Engineer: The target is a VOC domain-containing protein from Sphingomonadales, possibly just one domain of it. The site is a patch of helices and neighbouring loops.

Target sequence: MAALLAGNSVDVGIVTNNEDAMIGFYCGILGLSLAGEATLPNGARIRRIACGQSVLRLYIPPSPVQPRPDEHWSAVAGLRYCAMRIDNLATVVDDCRREGVTIVQDVVEPRAGVSAALIADPDGNVIELMQVGNGKQQAE

Starting minibinder, 64 residues: NNKSEDEEFMEYIQQLLEKILKQYQSGKINYEEYKEKRRLAYRLRYAFSRGNFKRMAELMKELQ

In silico complex, binder last:
């Protein structure tokens, strides 16, 4: 029997030793909203960060764990990046640059009407920022 | 003294977030002002994590 999906989104779990820096990045730089928290019986904590219909779940282990090896995202098999579609790509990338965010790949147009950039969070996880069309500017 | 300077600054940011929340709860700032100040405090946390002292100084002035 196939899984019966109850929704149209997938959540992403990120194990981190760097809770404060990660909150600073996702909520401060990218401007995403905190959407909940929990403490598990083993002492691990979850911080939920809303990203449209999806949730980025920061899993904070009860004791620090081994950091991920520092390898290029395309050099090691596995889940290696997340993509977010946004409507203000140029503005966000300029802000990221100004704030000292690691730009893994500057804005490119891989095909007509699609622009994308790659940035890294404090743990080096790659986030693809993608825009389809000309986007929308935030009203005054 | 059994706290590092890094731990002391992170405590300062946490106290700042609590102060901003209290300002909102007391009605001194509205919800949009609260969100803006909270986001600036998160940016300060990020700047600190990156050792970006110029950006930290700018954000601290804006949060005054």
């Amino acid at each position: 029997m196939a899984a019966l999906l109850a929704g149209n989104s997938v959540d992403v779990g990120i194990v981190t030793n760097n809770e404060d820096a990660m909150i600073g990045f996702y909520c401060g730089i990218l401007g995403l909203s905190l959407a909940g928290e929990a403490t598990l019986p083993n002492g691990a904590r979850i911080r939920r960060i809303a990203c449209g219909q999806s949730v980025l779940r920061l899993y904070i282990p009860p004791s620090p764990v081994q950091p991920r090896p520092d390898e290029h995202w395309s050099a090691v098999a596995g889940l290696r990046y997340c993509a977010m579609r946004i409507d203000n790509l140029a503005t966000v990338v300029d802000d990221c640059r100004r704030e000292g965010v690691t730009i893994v790949q500057d804005v490119v147009e891989p095909r007509a009407g699609v622009s994308a950039a790659l940035i890294a969070d404090p743990d080096g996880n790659v986030i693809e920022l993608m825009q389809v069309g000309n986007g929308k500017q935030q009203a005054e | 003294n059994n706290k590092s300077e890094d731990e002391e600054f992170m405590e300062y940011i946490q106290q700042l977030l609590e102060k901003i929340l209290k300002q909102y709860q007391s009605g001194k700032i509205n919800y949009e002002e609260y969100k803006e100040k909270r986001r600036l405090a998160y940016r300060l946390r990020y700047a600190f994590s990156r050792g970006n002292f110029k950006r930290m100084a700018e954000l601290m002035k804006e949060l005054q």

How do the two meet?

Analyst: Every structure and binding effect here is inferred by computation, not observed. The binder's second helix lies across the target's helical stretch from Asp20 to Ile29 and reaches the region around target Glu99. Its first and third helices add contacts to those two acidic residues.

Engineer: What happens with Arg39 to Phe and Arg43 to Met, in the binder's second helix?

Analyst: Arg39 hydrogen-bonds to the backbone of target Gly28 and Ile29. Arg43 also bonds to that Gly28 backbone and forms salt bridges with target Asp95 and Glu99. The variant ranks far worse than the start, which remains the running best. No reliable bound arrangement emerges. Neither new side chain can donate a hydrogen bond, a plausible cost, though their effects cannot be separated.

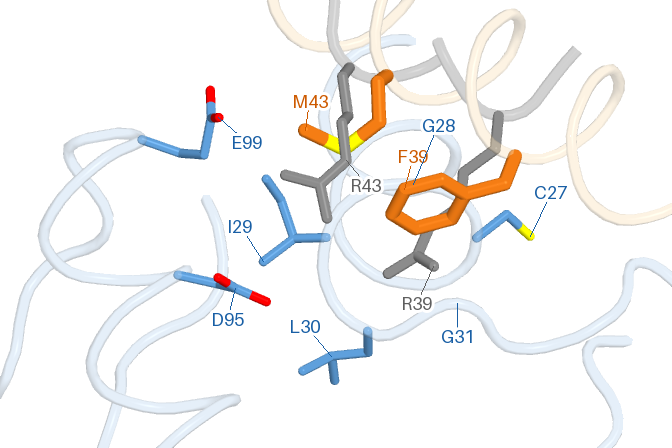
Binder Arg39 to Phe and Arg43 to Met near target Gly28, Ile29 and Glu99, with old side chains gray, new ones orange and target residues blue. In every panel, a dashed line is a polar contact in that particular model; only those that persist from model to model count as bonds in the text.

Engineer: How about Arg39 to Lys, Arg45 to Ile and Tyr46 to Met?

Analyst: Besides Arg39's backbone bonds, this involves Arg45's salt bridge to target Asp20 and Tyr46's packing against target Gly24, Phe25, Ile29, Val101 and Pro122. The variant is predicted to bind far more weakly. Lys39 and Ile45 offer only packing, and Met46 reaches just Gly24 and Phe25. Losing both the backbone bonds and the ring's broad coverage probably hurts.

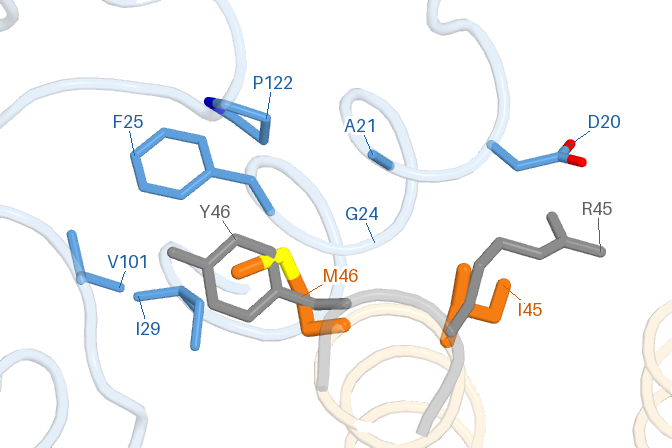
Binder Tyr46 to Met and Arg45 to Ile, with target Asp20, Gly24, Phe25 and Val101.

Engineer: And Met10 to Lys with Arg45 to Met?

Analyst: Met10, in the first helix, rests against target Asp20, the salt-bridge partner of binder Arg45. This variant ranks better and becomes the running best, so both replacements carry forward. Met45 lies against Asp20 without a salt bridge, while Lys10 only grazes it. These contacts do not explain the gain, but they suggest that the original charge pair is dispensable.

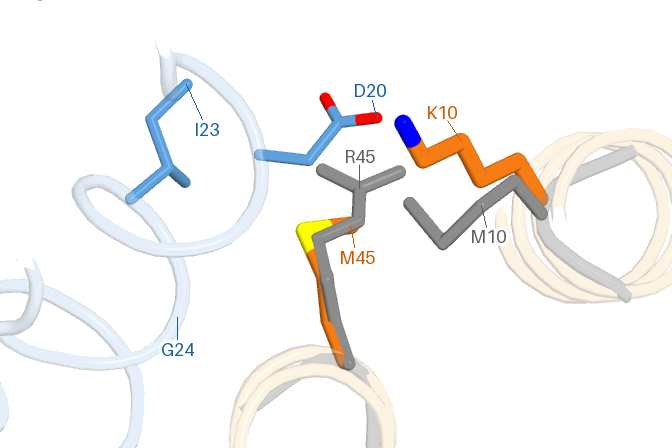
Binder Arg45 to Met and Met10 to Lys beside target Asp20, Ile23 and Gly24.

Engineer: What do Gln15 to Ala, Arg38 to Gln and Glu62 to Met do?

Analyst: They sit one in each binder helix, none in lasting contact with the target. The ranking is essentially unchanged, and they are not kept. The new residues also stay off the target, which probably explains the indifference, although binder Tyr42 picks up a contact with target Leu34.

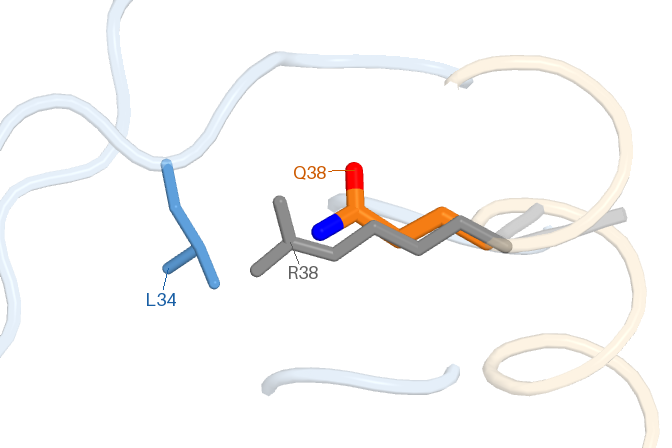
Binder Arg38 to Gln, shown with target Leu34.

Engineer: Suppose the replacements are Arg43 to Lys and Met60 to Leu.

Analyst: Arg43 has its backbone bond and salt bridges, while Met60, in the third helix, has no stable target partner. Predicted binding is about the same, so the running best stands. Lys43 loses the bond to target Gly28 but still pairs with target Asp95 and Glu99, and binder Arg39 now pairs with Asp95 too. The backbone bond from position 43 appears expendable.

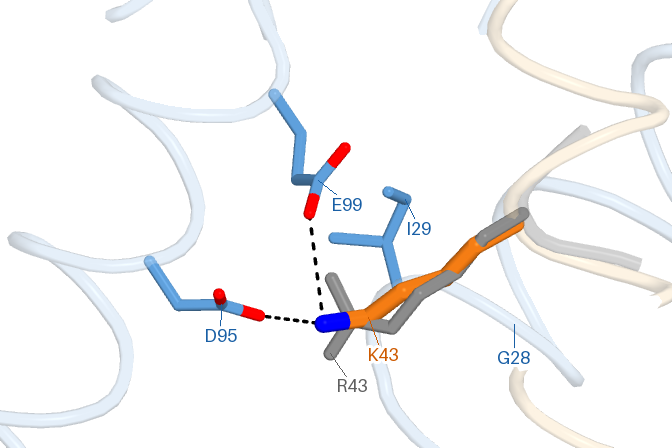
Binder Arg43 to Lys among target Gly28, Ile29, Asp95 and Glu99.

Engineer: What if Arg43 to Lys comes with Arg50 to Lys and Lys61 to Ala?

Analyst: Arg43 starts with the same contacts. Arg50, in the second helix, hydrogen-bonds to target Thr102 and the backbone of target Gly100, and Lys61 is off the interface. This ranks level with the running best and is set aside. Lys43 keeps the salt bridges, but Lys50 only brushes its partners. Either those hydrogen bonds matter little, or new contacts compensate, such as binder Met45 against target Ile23.

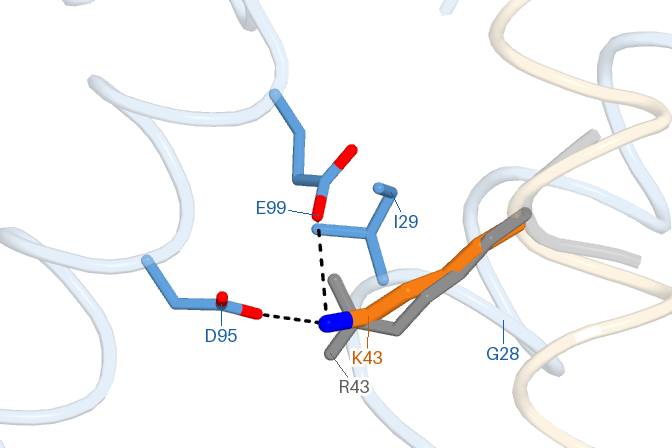
Binder Arg43 to Lys, with target Asp95, Glu99, Gly28 and Ile29.

Engineer: How does Arg39 to Ala with Arg50 to Gln fare?

Analyst: Both arginines bond to target backbone, Arg39 at Gly28 and Ile29, and Arg50 at Gly100. The variant is predicted to bind more weakly. Ala39 scarcely reaches Gly28, and Gln50 makes only faint contact with target Ala21 and Pro122. Since the previous variant tolerates losing Arg50's bonds, position 39 is the likelier cause, though it is not isolated.

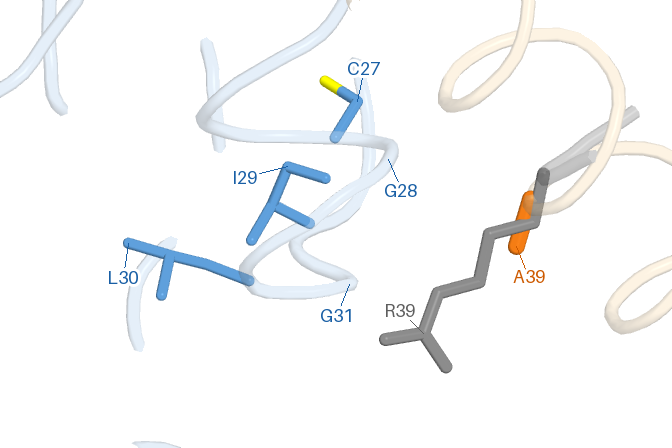
Binder Arg39 to Ala beside the target stretch from Cys27 to Gly31.

Engineer: What about Tyr42 to Leu and Arg43 to Tyr?

Analyst: Tyr42, in the second helix, lies against target Ile23 and Cys27, while Arg43 links target Gly28 with the acidic pair Asp95 and Glu99. The result ranks far worse. The binder cannot be placed with confidence, so its new contacts are unknown. Leucine may cover the hydrophobic patch less well than a ring, and a rigid tyrosine may fit poorly at 43.

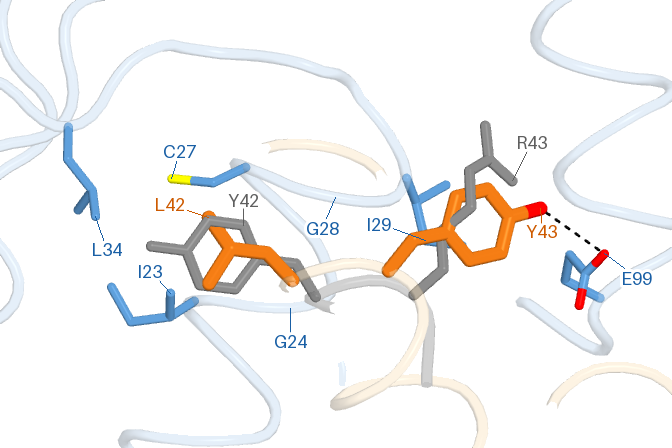
Binder Tyr42 to Leu and Arg43 to Tyr near target Ile23, Cys27 and Glu99.

Engineer: And Arg38 to Lys together with Arg39 to Tyr?

Analyst: Arg38 has no regular target contact, whereas Arg39 makes its backbone bonds and nestles against target Gly28 and Gly31. This one ranks worse. Lys38 remains uninvolved, and Tyr39 touches Gly28 without hydrogen bonding. Backbone carbonyls near the end of a helix are often free to accept bonds, which likely suits arginine's several donors better than a ring.

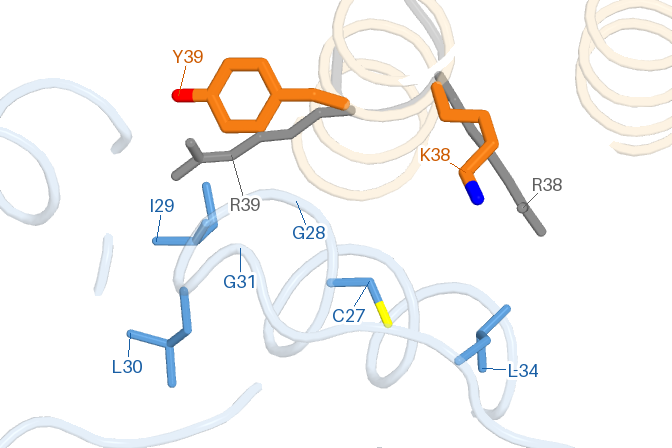
Binder Arg39 to Tyr and Arg38 to Lys, with target Gly28, Ile29, Gly31 and Leu34.

Engineer: Take Arg39 to Lys, Tyr46 to Arg and Arg55 to Phe. What follows?

Analyst: Arg39 holds the target backbone, Tyr46 covers the patch around target Phe25, and Arg55, in the third helix, forms a salt bridge with target Glu99. The variant is predicted to bind far more weakly, with no dependable model of the complex. Putting a charge on Tyr46's largely nonpolar patch could be costly, as could either lost arginine.

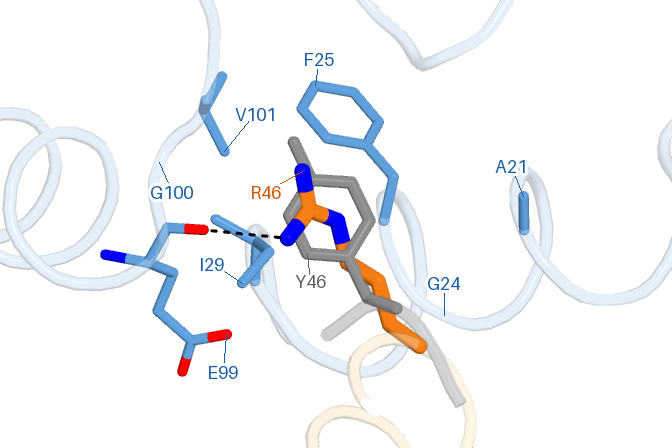
Binder Tyr46 to Arg amid target Gly24, Phe25, Ile29 and Val101.

Engineer: Where do Tyr42 to Gly and Arg43 to Asn land?

Analyst: Tyr42 covers target Ile23 and Cys27, and Arg43 runs along target Gly28, Ile29 and Glu99. The pair ranks far worse, and again the binder's placement is uncertain. Glycine removes the side chain and tends to destabilize helices, while asparagine is short and polar, so lost packing is a reasonable guess.

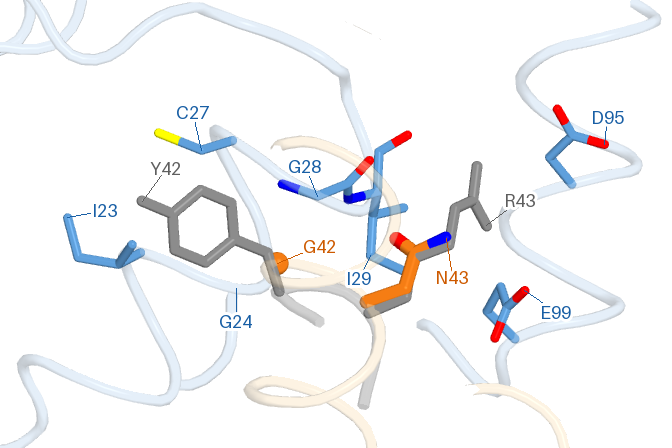
Binder Tyr42 to Gly and Arg43 to Asn, with target Ile23, Cys27, Ile29 and Glu99.

Engineer: What comes of Tyr42 to Ile, Met45 to Leu and Arg55 to His?

Analyst: On the target, Tyr42 meets Ile23 and Cys27, Met45 meets Asp20, and Arg55 pairs with Glu99. Predicted binding is much weaker. Yet Ile42 and Leu45 retain those neighbours, and His55 exchanges the salt bridge for a hydrogen bond. The contacts hardly account for so large a drop, though the ring's shape at 42 or the charge at 55 may matter.

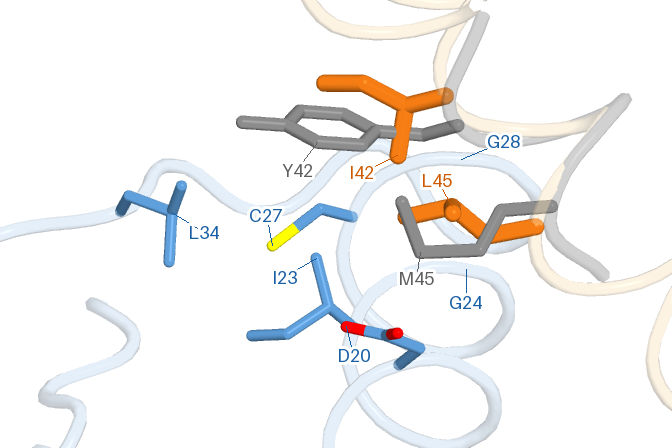
Binder Tyr42 to Ile and Met45 to Leu near target Asp20, Ile23 and Cys27.

Engineer: How about Ser26 to Thr and Lys35 to Leu?

Analyst: These lie in the binder's first and second helices, and neither engages the target consistently. The ranking hardly moves, and neither is retained. Their successors are equally uninvolved, so these positions probably have little bearing on the interface.

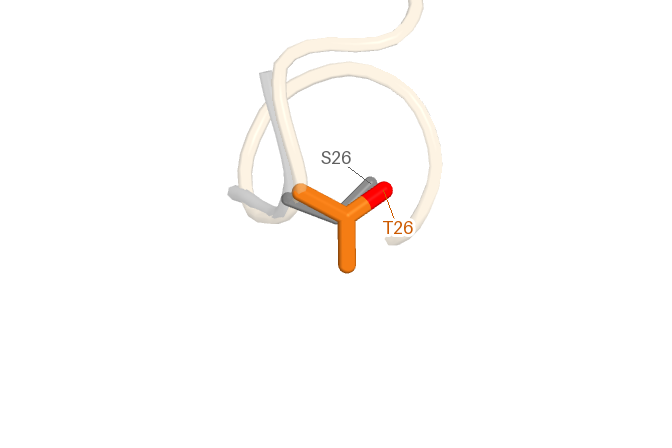
Binder Ser26 to Thr, with no target residue near enough to draw.

Engineer: And Glu8 to Lys, Asn30 to Thr and Arg43 to Lys?

Analyst: Binder Glu8, in the first helix, and Asn30, in a loop, lack steady target partners, while Arg43 has its backbone bond and salt bridges. The variant ranks about the same, leaving the running best in place. Lys8 and Thr30 stay clear, and Lys43 again pairs with target Asp95 and Glu99. Binder Arg50 loses its bond to target Gly100, another hint that this bond is optional.

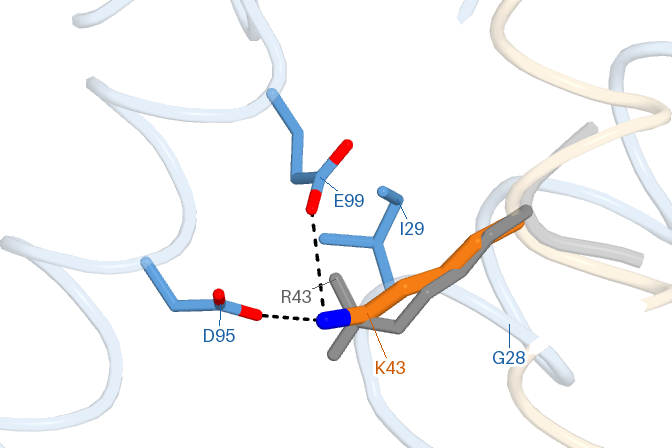
Binder Arg43 to Lys alongside target Gly28, Ile29, Asp95 and Glu99.

Engineer: What is the effect of Arg39 to Ile, Ser49 to Asp and Arg55 to Leu?

Analyst: Arg39 supplies backbone bonds, Ser49 in the second helix touches target Ala21, and Arg55 pairs with target Glu99. This combination ranks far worse. All three new residues preserve the packing, but those bonds and the salt bridge vanish, as do binder Arg50's hydrogen bonds. Packing alone seems a poor substitute, and Asp49 adds negative charge facing an already acidic site.

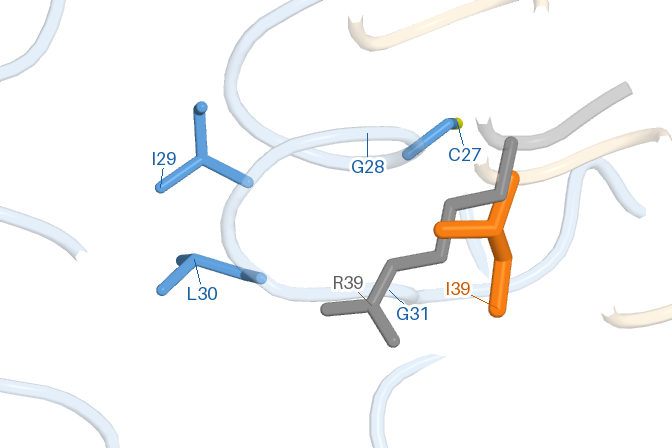
Binder Arg39 to Ile next to target Gly28, Ile29 and Gly31.

Engineer: What about Ile13 to Tyr, Gln14 to Tyr and Arg43 to Met?

Analyst: Ile13 and Gln14, in the first helix, make no lasting target contact. Arg43 bonds to target Gly28 and pairs with target Asp95 and Glu99. The variant is predicted to bind more tightly, and all three replacements enter the running best. Tyr14 rests on target Asp20 and hydrogen-bonds to it, while Tyr13 just skims it. Met43 gives up the polar interactions but still lies along target Gly28, Ile29 and Glu99. The added first-helix contact may drive the gain, though no single replacement can be credited.

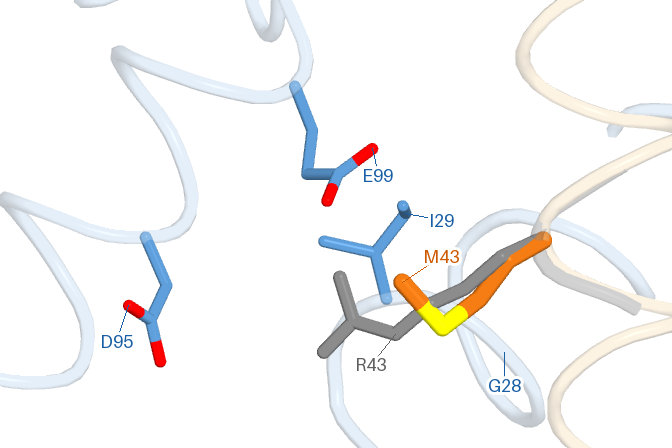
Binder Arg43 to Met, with target Gly28, Ile29, Asp95 and Glu99.

Engineer: From there, what do Lys10 to Asp and Arg39 to Leu give?

Analyst: Lys10 only grazes target Asp20, and Arg39 still bonds to the backbone of target Gly28 and Ile29. The variant ranks far worse. Asp10 has no stable contact, and Leu39 leans on target Cys27 and Gly28 without hydrogen bonds. Binder Tyr13 takes over Asp20 from Tyr14, and binder Tyr42 leaves Cys27. The missing backbone bonds are again a likely cause, perhaps with repulsion between binder Asp10 and target Asp20.

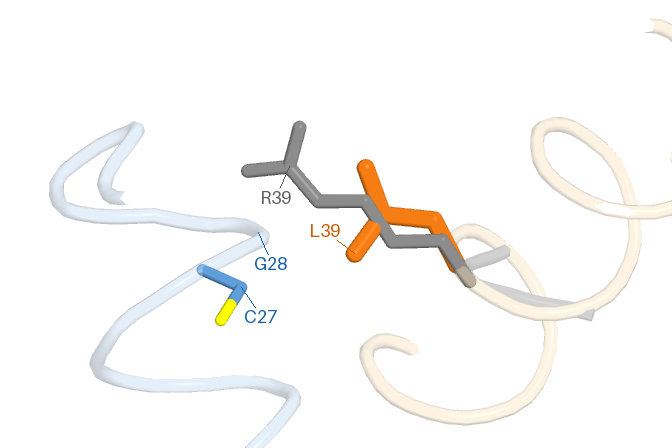
Binder Arg39 to Leu near target Cys27 and Gly28, with the old binder laid onto the new pose.

Engineer: Which design is best overall?

Analyst: It combines Met10 to Lys, Ile13 to Tyr, Gln14 to Tyr, Arg43 to Met and Arg45 to Met. It ranks far better than the start, and its interface is predicted with confidence.

Final sequence: NNKSEDEEFKEYYYQLLEKILKQYQSGKINYEEYKEKRRLAYMLMYAFSRGNFKRMAELMKELQ

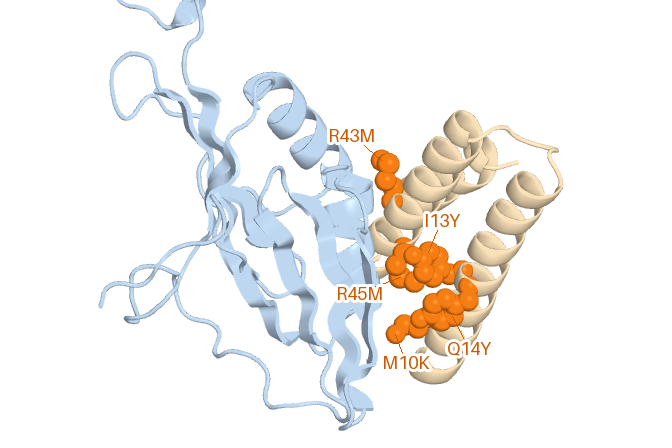
The whole final complex, with the target pale blue, the binder pale orange and side chains that differ from the start as orange spheres.

Engineer: So what does this target want from a binder?

Analyst: The predictions favor arginine at binder position 39, bonding to the backbone of target Gly28 and Ile29. Every variant replacing it ranks worse, even with lysine, though always alongside other replacements. With the same caveat, they favor aromatic Tyr42 on target Ile23 and Cys27, aromatic Tyr46 over the patch around target Phe25, and positive Arg55 against target Glu99.

Binder position 43 accepts long, flexible side chains, whether arginine, lysine or methionine, and position 50 tolerates lysine. Around target Asp20, the favored design uses packing from binder Met45 and a hydrogen bond from binder Tyr14, with no salt bridge. The predictions argue against giving up Arg39's backbone bonds, the rings at 42 and 46 or the charge at 55, and they show little benefit from replacements that stay away from the target.